# A nanobody interface with a YciI family protein

The target was a bacterial YciI family protein: MRFLTMVKGSENAGQPPQSLMEAIGKLGEEATIAGVLVETGALGPSGLGARIRIGGGKLDVTDGAFGEGTELVGGYAVYEVESKEEALHWGRRFAQLHADHWPEWTGEVEIRQVVFRQ

The starting nanobody, numbered sequentially rather than by an antibody scheme, was: QVQLQESGGGLVMTGGSLRLSCAVSGRTSDIQAYAWFRQAPGKEREFVSGMIWFNGNTYSADSVKDRFTISRDKTKNTVYLQMNSLKPEDTAVYYCAAAEFASYFGGFSRFAMDYWGQGTQVTVSS

Modelled complex:
């Protein structure tokens, strides 16, 4: 089973603590050795991106920064695991590192199954 | 392709300082992160310090965070590791590494790096 896991937060949260990034790196090595981490990346700031809203038969394009108060996907991982429970296990460990090393930060880890592949 | 060449290693006394350089050449416009790793005999290659290129944010392992500083010179395409208050435990081969993608879930894992230098020996004597 394949899951897309996304970390979301404010672009204005500041730099993650060094201890958090070290712990995330160790978790990523463990997931890679276990054969479950298929792909991962970081997303640039919204100023390097675009958003197209669709509604009422019209397009509303935002080219660049998406505005204050928007929680954005800052990074992602694709996990290949045997169950949703296993995907949640990896996702909870990742989220717990933020709680442990960066308690002032607020955000979200969203875990979604990839159900259609080509 | 990207080429990385480390220099500045050598023998130094405990408490001393050393600055490593990593000359970067080739198609560097695609590189999003640089890092220093080290490998002591009989151990795995481990993360030391890293930098996200576009914003200059830096990260260091807890064992070195108050003693080692990664920096850059954009005009020379060079990445540095300033090592202060050196200890015998810092004795290792030091590698410069680069990645085409910065990774959050992978962090500065050795598995996240696409390019590696040949390494430079640092020996810290008591």
């Amino acid at each position: 089973m394949r899951f897309l896991t996304m970390v979301k937060g404010s672009e204005n949260a500041g730099q993650p603590p060094q201890s958090l990034m070290e712990a995330i790196g160790k978790l990523g090595e463990e997931a890679t050795i276990a054969g479950v981490l298929v792909e991962t990346g970081a997303l640039g700031p919204s100023g390097l991106g675009a958003r197209i809203r669709i509604g009422g038969g019209k397009l509303d394009v935002t080219d660049g920064a998406f505005g204050e108060g928007t929680e954005l996907v800052g990074g992602y991982a694709v996990y290949e695991v045997e169950s949703k429970e296993e995907a949640l296990h990896w996702g909870r460990r990742f989220a717990q590192l933020h709680a442990d090393h960066w308690p002032e930060w607020t955000g979200e880890v969203e875990i979604r199954q990839v159900v259609f592949r080509q | 392709q990207v080429q990385l060449q480390e220099s500045g290693g050598g023998l130094v006394m405990t408490g001393g300082s050393l600055r490593l350089s990593c000359a970067v050449s080739g198609r560097t416009s695609d590189i999003q992160a640089y890092a220093w790793f080290r490998q002591a005999p009989g151990k795995e290659r481990e993360f030391v310090s890293g930098m996200i290129w576009f914003n200059g944010n830096t990260y260091s392992a807890d064992s070195v965070k108050d003693r080692f500083t990664i920096s850059r010179d954009k005009t020379k395409n060079t990445v540095y590791l300033q090592m202060n208050s050196l200890k015998p435990e810092d004795t290792a081969v030091y590698y410069c590494a680069a990645a085409e993608f910065a990774s959050y879930f992978g962090g500065f894992s050795r598995f996240a790096m696409d390019y590696w230098g040949q390494g430079t020996q640092v020996t810290v004597s008591s």

All structures and outcomes were computed, with the effect of each replacement inferred from a predicted interface rather than measured.

## The CDR3 loop and its surroundings

The first variant paired Y104K with F105N, and computed binding went down sharply. The binder's Y104 had lain against target V7, M21, I24 and F94 and hydrogen-bonded to H98, while F105 had covered target strand residues including G75, Y76 and A77. With no reliable pose for the variant, a likely explanation was that charged and polar groups suited this largely nonpolar surface poorly.

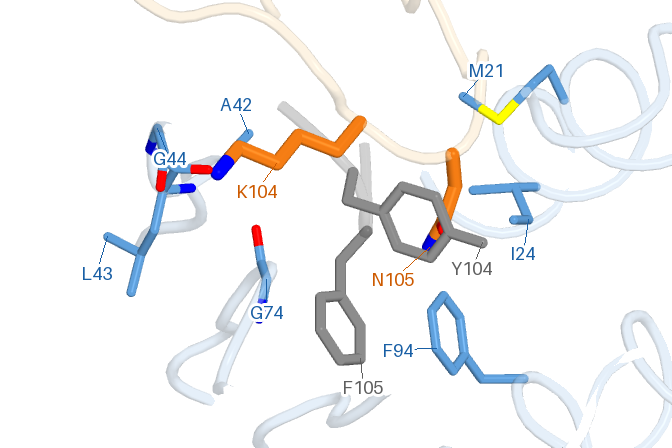
Y104K and F105N overlaid on the baseline pose near target M21, I24 and F94, with old side chains gray, new ones orange and target residues blue. Each close-up shows one of several predicted models, with close polar atoms joined by dashes; a bond that most other predictions lack is treated as absent in the text.

With T58I, F105L, F108Y and F111M, predicted affinity decreased. Two of the replaced rings, F105 and F111, had rested on the target's strands and a helix, respectively. The new pose was uncertain, and no single replacement could be blamed.

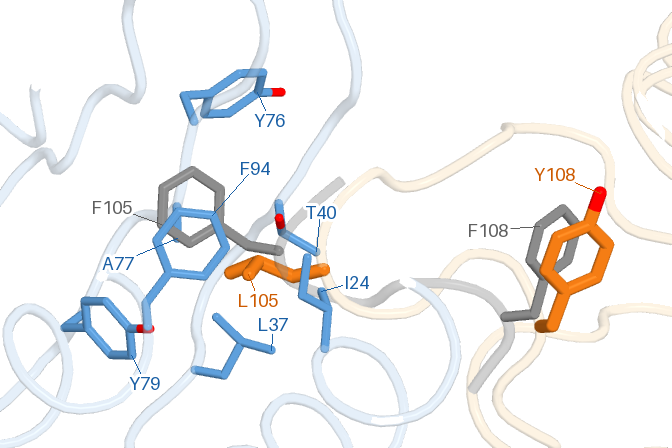
F105L and F108Y with target I24, Y76, A77 and F94.

S103N with Y104S scored below the baseline, still the starting design. The binder's S103 had hydrogen-bonded to target T40, and serine at 104 was probably too small to cover the tyrosine's patch, although the variant could not be placed reliably.

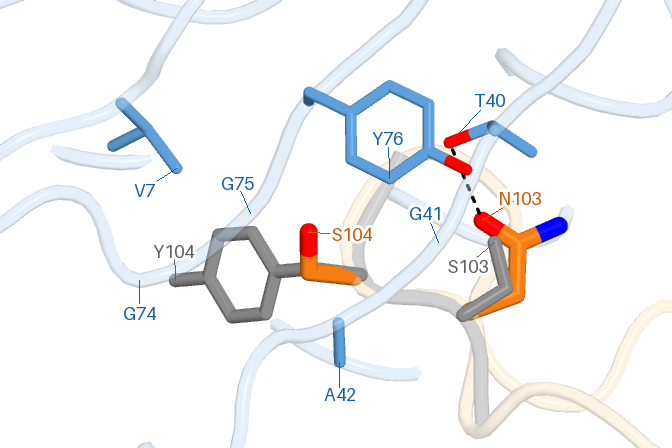
Y104S and S103N near target V7, T40 and G41.

A102Y and G106S made the modelled interaction much stronger, and this variant became the baseline. Where alanine had formed a backbone hydrogen bond with target A42, tyrosine packed against that residue; position 106 still only grazed the target. The binder's S103 gained a hydrogen bond to the target's G41 backbone and Y104 reached target P16, while F54 left target P45. The loop may have seated better, through either replacement or both.

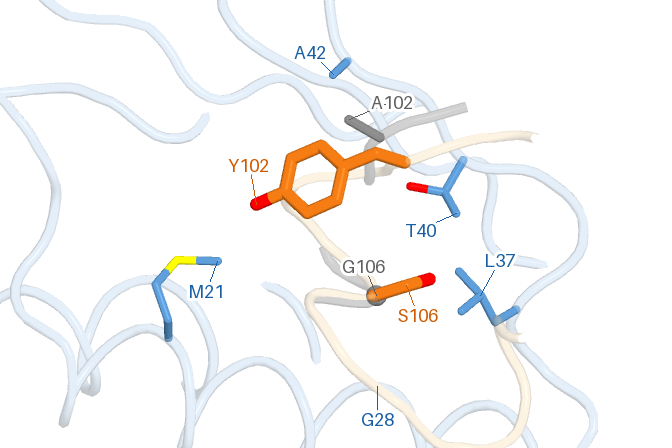
G106S and A102Y beside target M21, L37, T40 and A42.

Next came T58I and F111S, which scored far below the new baseline. Binder position 58 kept its backbone hydrogen bond to target Q15. F111 had covered E29, T32 and I33 on a target helix; serine gained hydrogen bonds to E29 but lost I33, suggesting that polar contacts could not make up for the ring's packing.

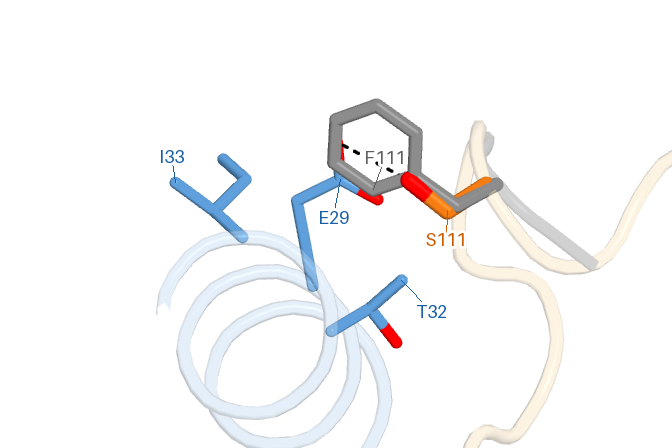
F111S against target E29, T32 and I33.

With F105L, S106D, R110N and F111Q, predicted affinity decreased steeply, and no dependable pose emerged. Asparagine could not preserve R110's salt bridge to target E29, and aspartate at 106 may have brought a charge too close to target I24 and L37.

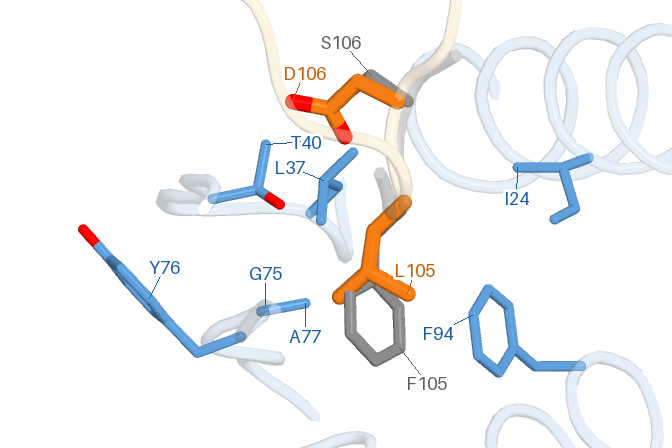
F105L and S106D overlaid on the baseline pose near target I24, L37 and F94.

The variant carrying N57F, Y104L, G107D and R110F was expected to be a weaker binder. Its pose shifted, with L104 moving toward target G75 and Y76 and giving up the tyrosine's contacts with target M21, I24 and H98. The salt bridge to target E29 and S103's hydrogen bond to target T40 also disappeared. New contacts, including broader packing by F57, apparently did not compensate.

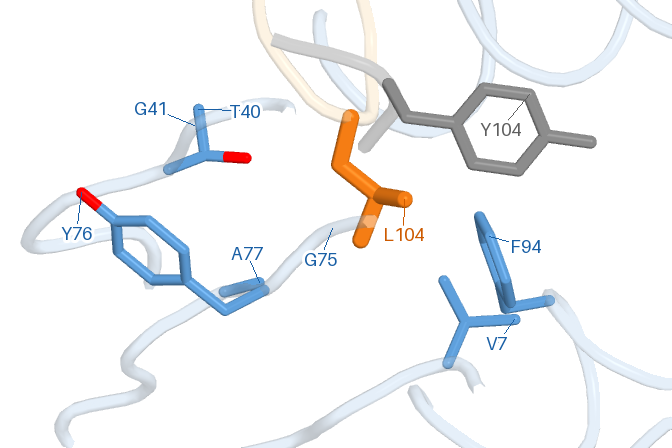
Y104L among target V7, G75, Y76 and F94.

After Q32E, F101R, F105L and S106A, computed binding went up, and all four were carried forward. Leucine kept the phenylalanine's contacts with target G75, Y76, A77 and F94 but not T5, M6 and V7, while the binder's Y102 gained target M21. A106 only brushed the surface, and neither E32 nor R101 made a lasting contact. These contacts did not reveal which replacement helped.

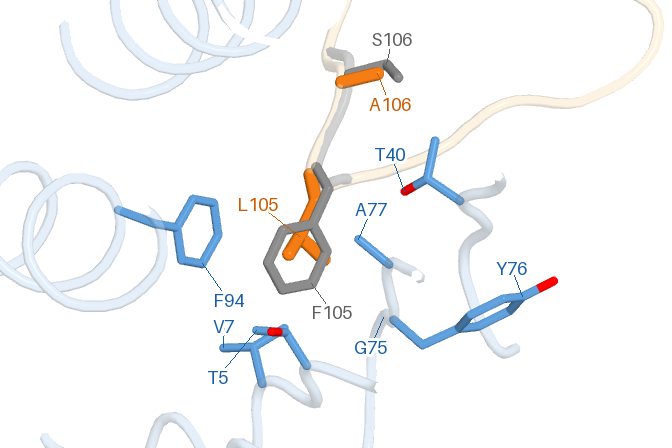
F105L and S106A with target T40, Y76, A77 and F94.

## The CDR2 and CDR3 contacts

Y59F, S103F, L105Y and F111Y together made the modelled interaction much weaker, leaving the pose unresolved. Phenylalanine at 103 removed a hydroxyl beside target T40 and G41, while tyrosine at 105 added bulk and polarity where leucine had met target A77 and F94. Either could have contributed, as could the other two replacements.

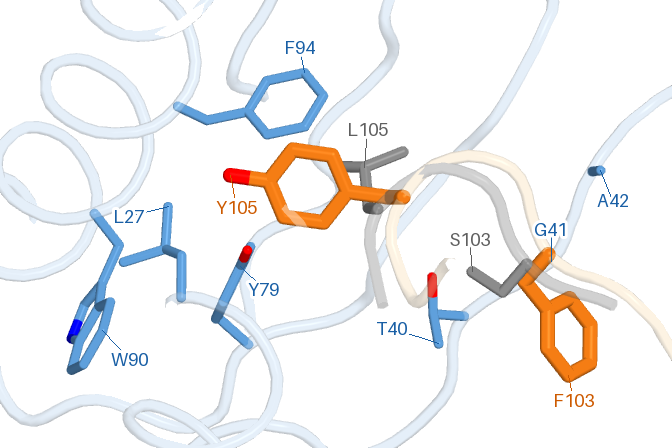
L105Y and S103F overlaid on the baseline pose near target T40, G41 and F94.

A variant with N57D, S103R, Y104R and G107Y scored far below the baseline. It had no trustworthy pose, but adjacent arginines seemed ill suited to the serine's site at target T40 and the tyrosine's nonpolar patch. Replacing G107 may also have restricted the loop's shape.

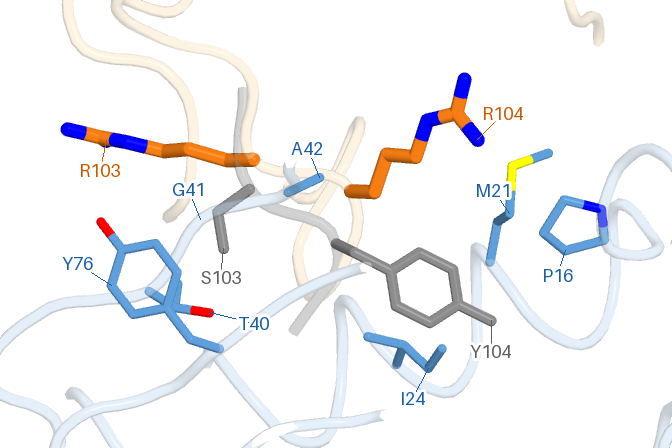
Y104R and S103R near target M21, I24, T40 and G41.

Combining D30S, L105F, F111L and M113F gave a variant expected to bind more weakly. The restored F105 reached target T5 and V7 again, and L111 kept the ring's partners, but R110 lost its backbone hydrogen bond to target E29. Binder positions 30 and 113 had no persistent target contact before or after. Broader contact at 105 thus did not guarantee a gain, though the cause of the decline was not isolated.

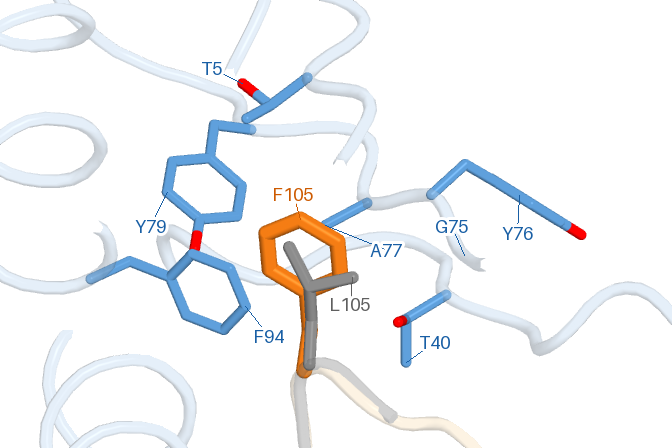
L105F among target T5, Y76, A77 and F94.

N57I alone sent computed binding down sharply. Both side chains at this CDR2 position touched target Q15. Elsewhere, the binder's Y102 lost target M21 and D62 gained target S19, small changes that did not readily explain so large a drop.

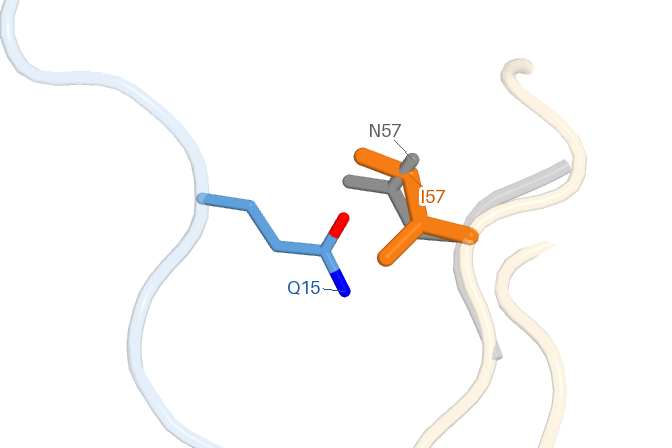
N57I beside target Q15.

After Y59L, predicted affinity decreased greatly. This CDR2 tyrosine had spanned target Q15, Q18 and M21, where a loop meets a helix. The shorter leucine probably could not bridge them, though its placement was uncertain.

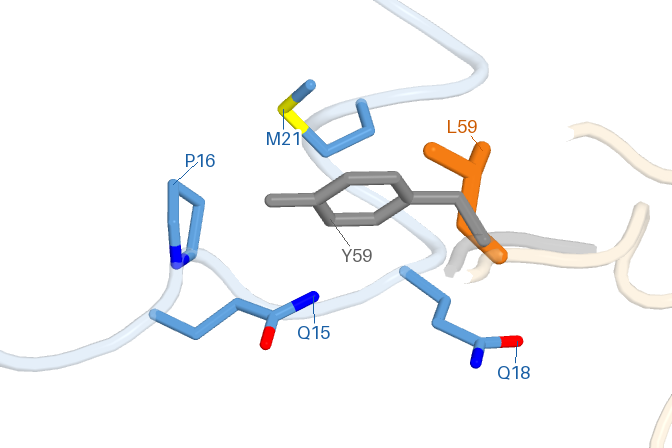
Y59L with target Q15, P16, Q18 and M21.

With S103R on its own, the modelled interaction got much weaker. Serine had fitted closely against target T40 and G41, hydrogen-bonding to both. The variant's pose was unreliable, but a long, charged side chain probably could not fit there, in keeping with the declines in every variant that enlarged this residue.

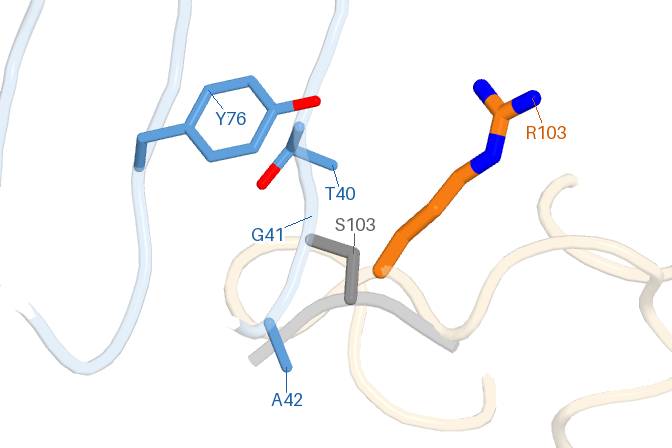
S103R near target T40, G41, A42 and Y76.

N57Q scored far below the baseline. Glutamine retained both the amide group and the contact with target Q15, adding only one methylene. The contacts left the loss unexplained, although they did so at a position where every variant tried had fared worse.

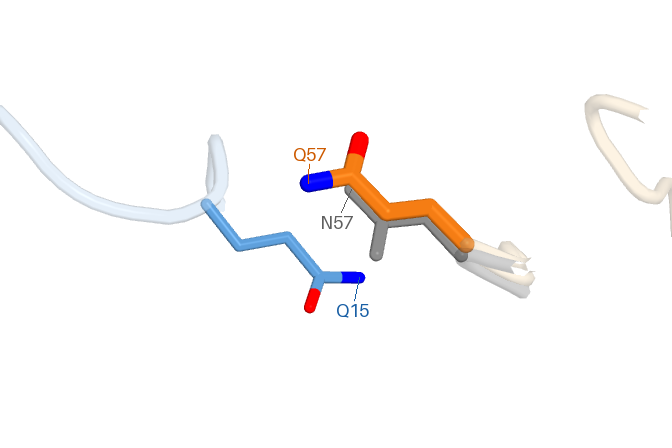
N57Q next to target Q15.

## CDR3 beside target M21

The Y104I variant was expected to be a much weaker binder. Tyrosine had lain against target P16, M21, I24 and F94 while hydrogen-bonding to H98. No clear pose was found for isoleucine, which lacks both the ring and the hydroxyl, but the result suggested that nonpolar character alone was not enough here.

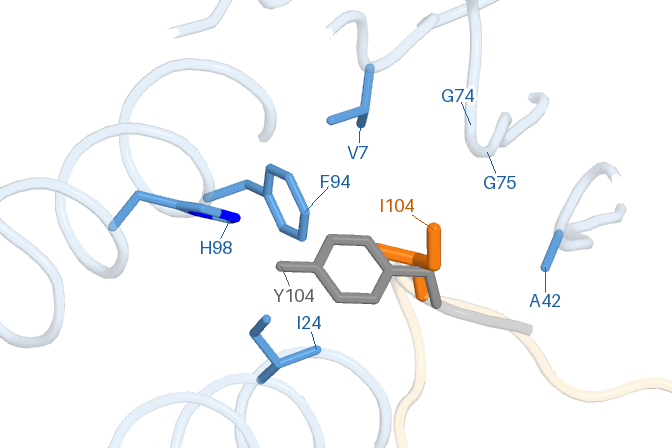
Y104I near target V7, I24, F94 and H98.

When Y102M was paired with R110H, computed binding went down steeply. The binder's Y102 had rested on target M21, and R110 had formed the salt bridge to target E29. Histidine, shorter and mostly uncharged, was unlikely to keep that bridge, but the pose was in doubt and the two effects could not be separated.

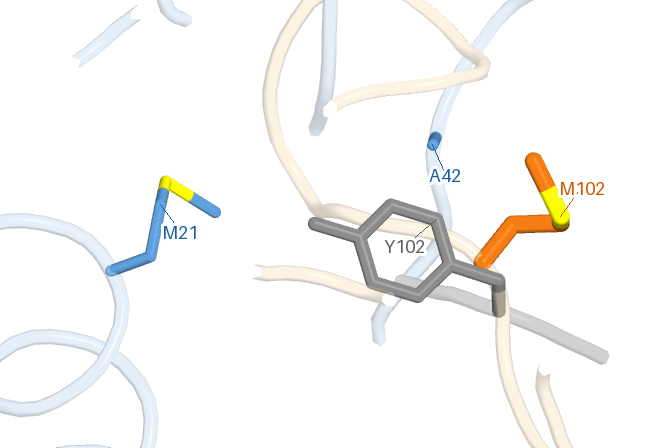
Y102M beside target M21 and A42.

With Y102W, predicted affinity increased, and the replacement was kept. Tryptophan lay against target M21 as tyrosine had, and the binder's F108 now met M21 too. The larger ring may have encouraged closer nonpolar packing around that methionine.

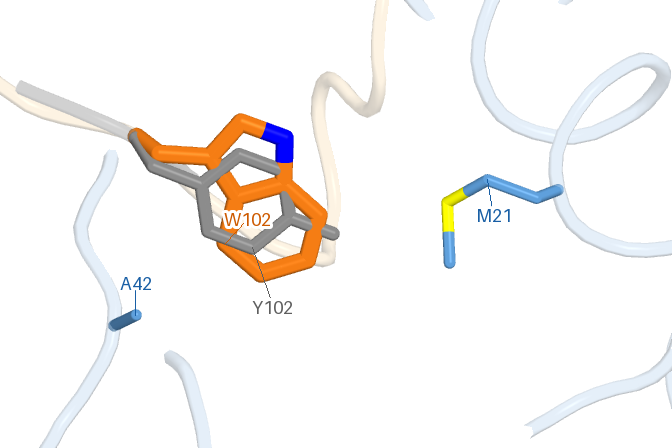
Y102W with target M21 and A42.

## The interface as a whole

The Y102W variant was the best overall, scoring far above the start with a confidently predicted interface. Relative to the starting nanobody, it carried Q32E, F101R, A102W, F105L and G106A.

Its sequence was: QVQLQESGGGLVMTGGSLRLSCAVSGRTSDIEAYAWFRQAPGKEREFVSGMIWFNGNTYSADSVKDRFTISRDKTKNTVYLQMNSLKPEDTAVYYCAAAERWSYLAGFSRFAMDYWGQGTQVTVSS

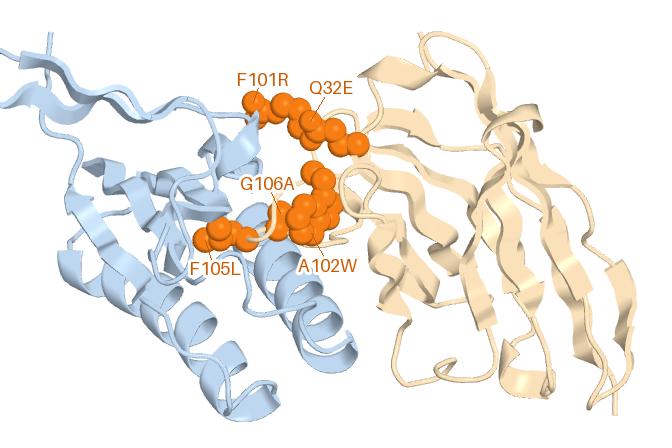
The final complex, with the target pale blue, the binder pale orange and side chains that differ from the start as orange spheres.

The predictions favored a CDR3 that covered the target's nonpolar surface with side chains of particular shapes. The clearest preferences were for a large aromatic at 102, with tryptophan ahead of tyrosine against target M21; a small serine at 103, hydrogen-bonded to target T40 and G41; and tyrosine at 104, reaching target M21, I24, F94 and H98. In CDR2, they favored asparagine at 57 beside target Q15 and tyrosine at 59 across target Q15, Q18 and M21.

Other preferences rested on combined replacements and were less certain: a nonpolar residue such as leucine at 105 over the target's strands, a small residue at 106, arginine at 110 paired with target E29, and phenylalanine at 111 against target T32 and I33. The predictions argued against bulk at 103, against charged, small or aliphatic side chains at 104, and against giving up the ring at 59, the salt bridge at 110 or the asparagine at 57, even for glutamine.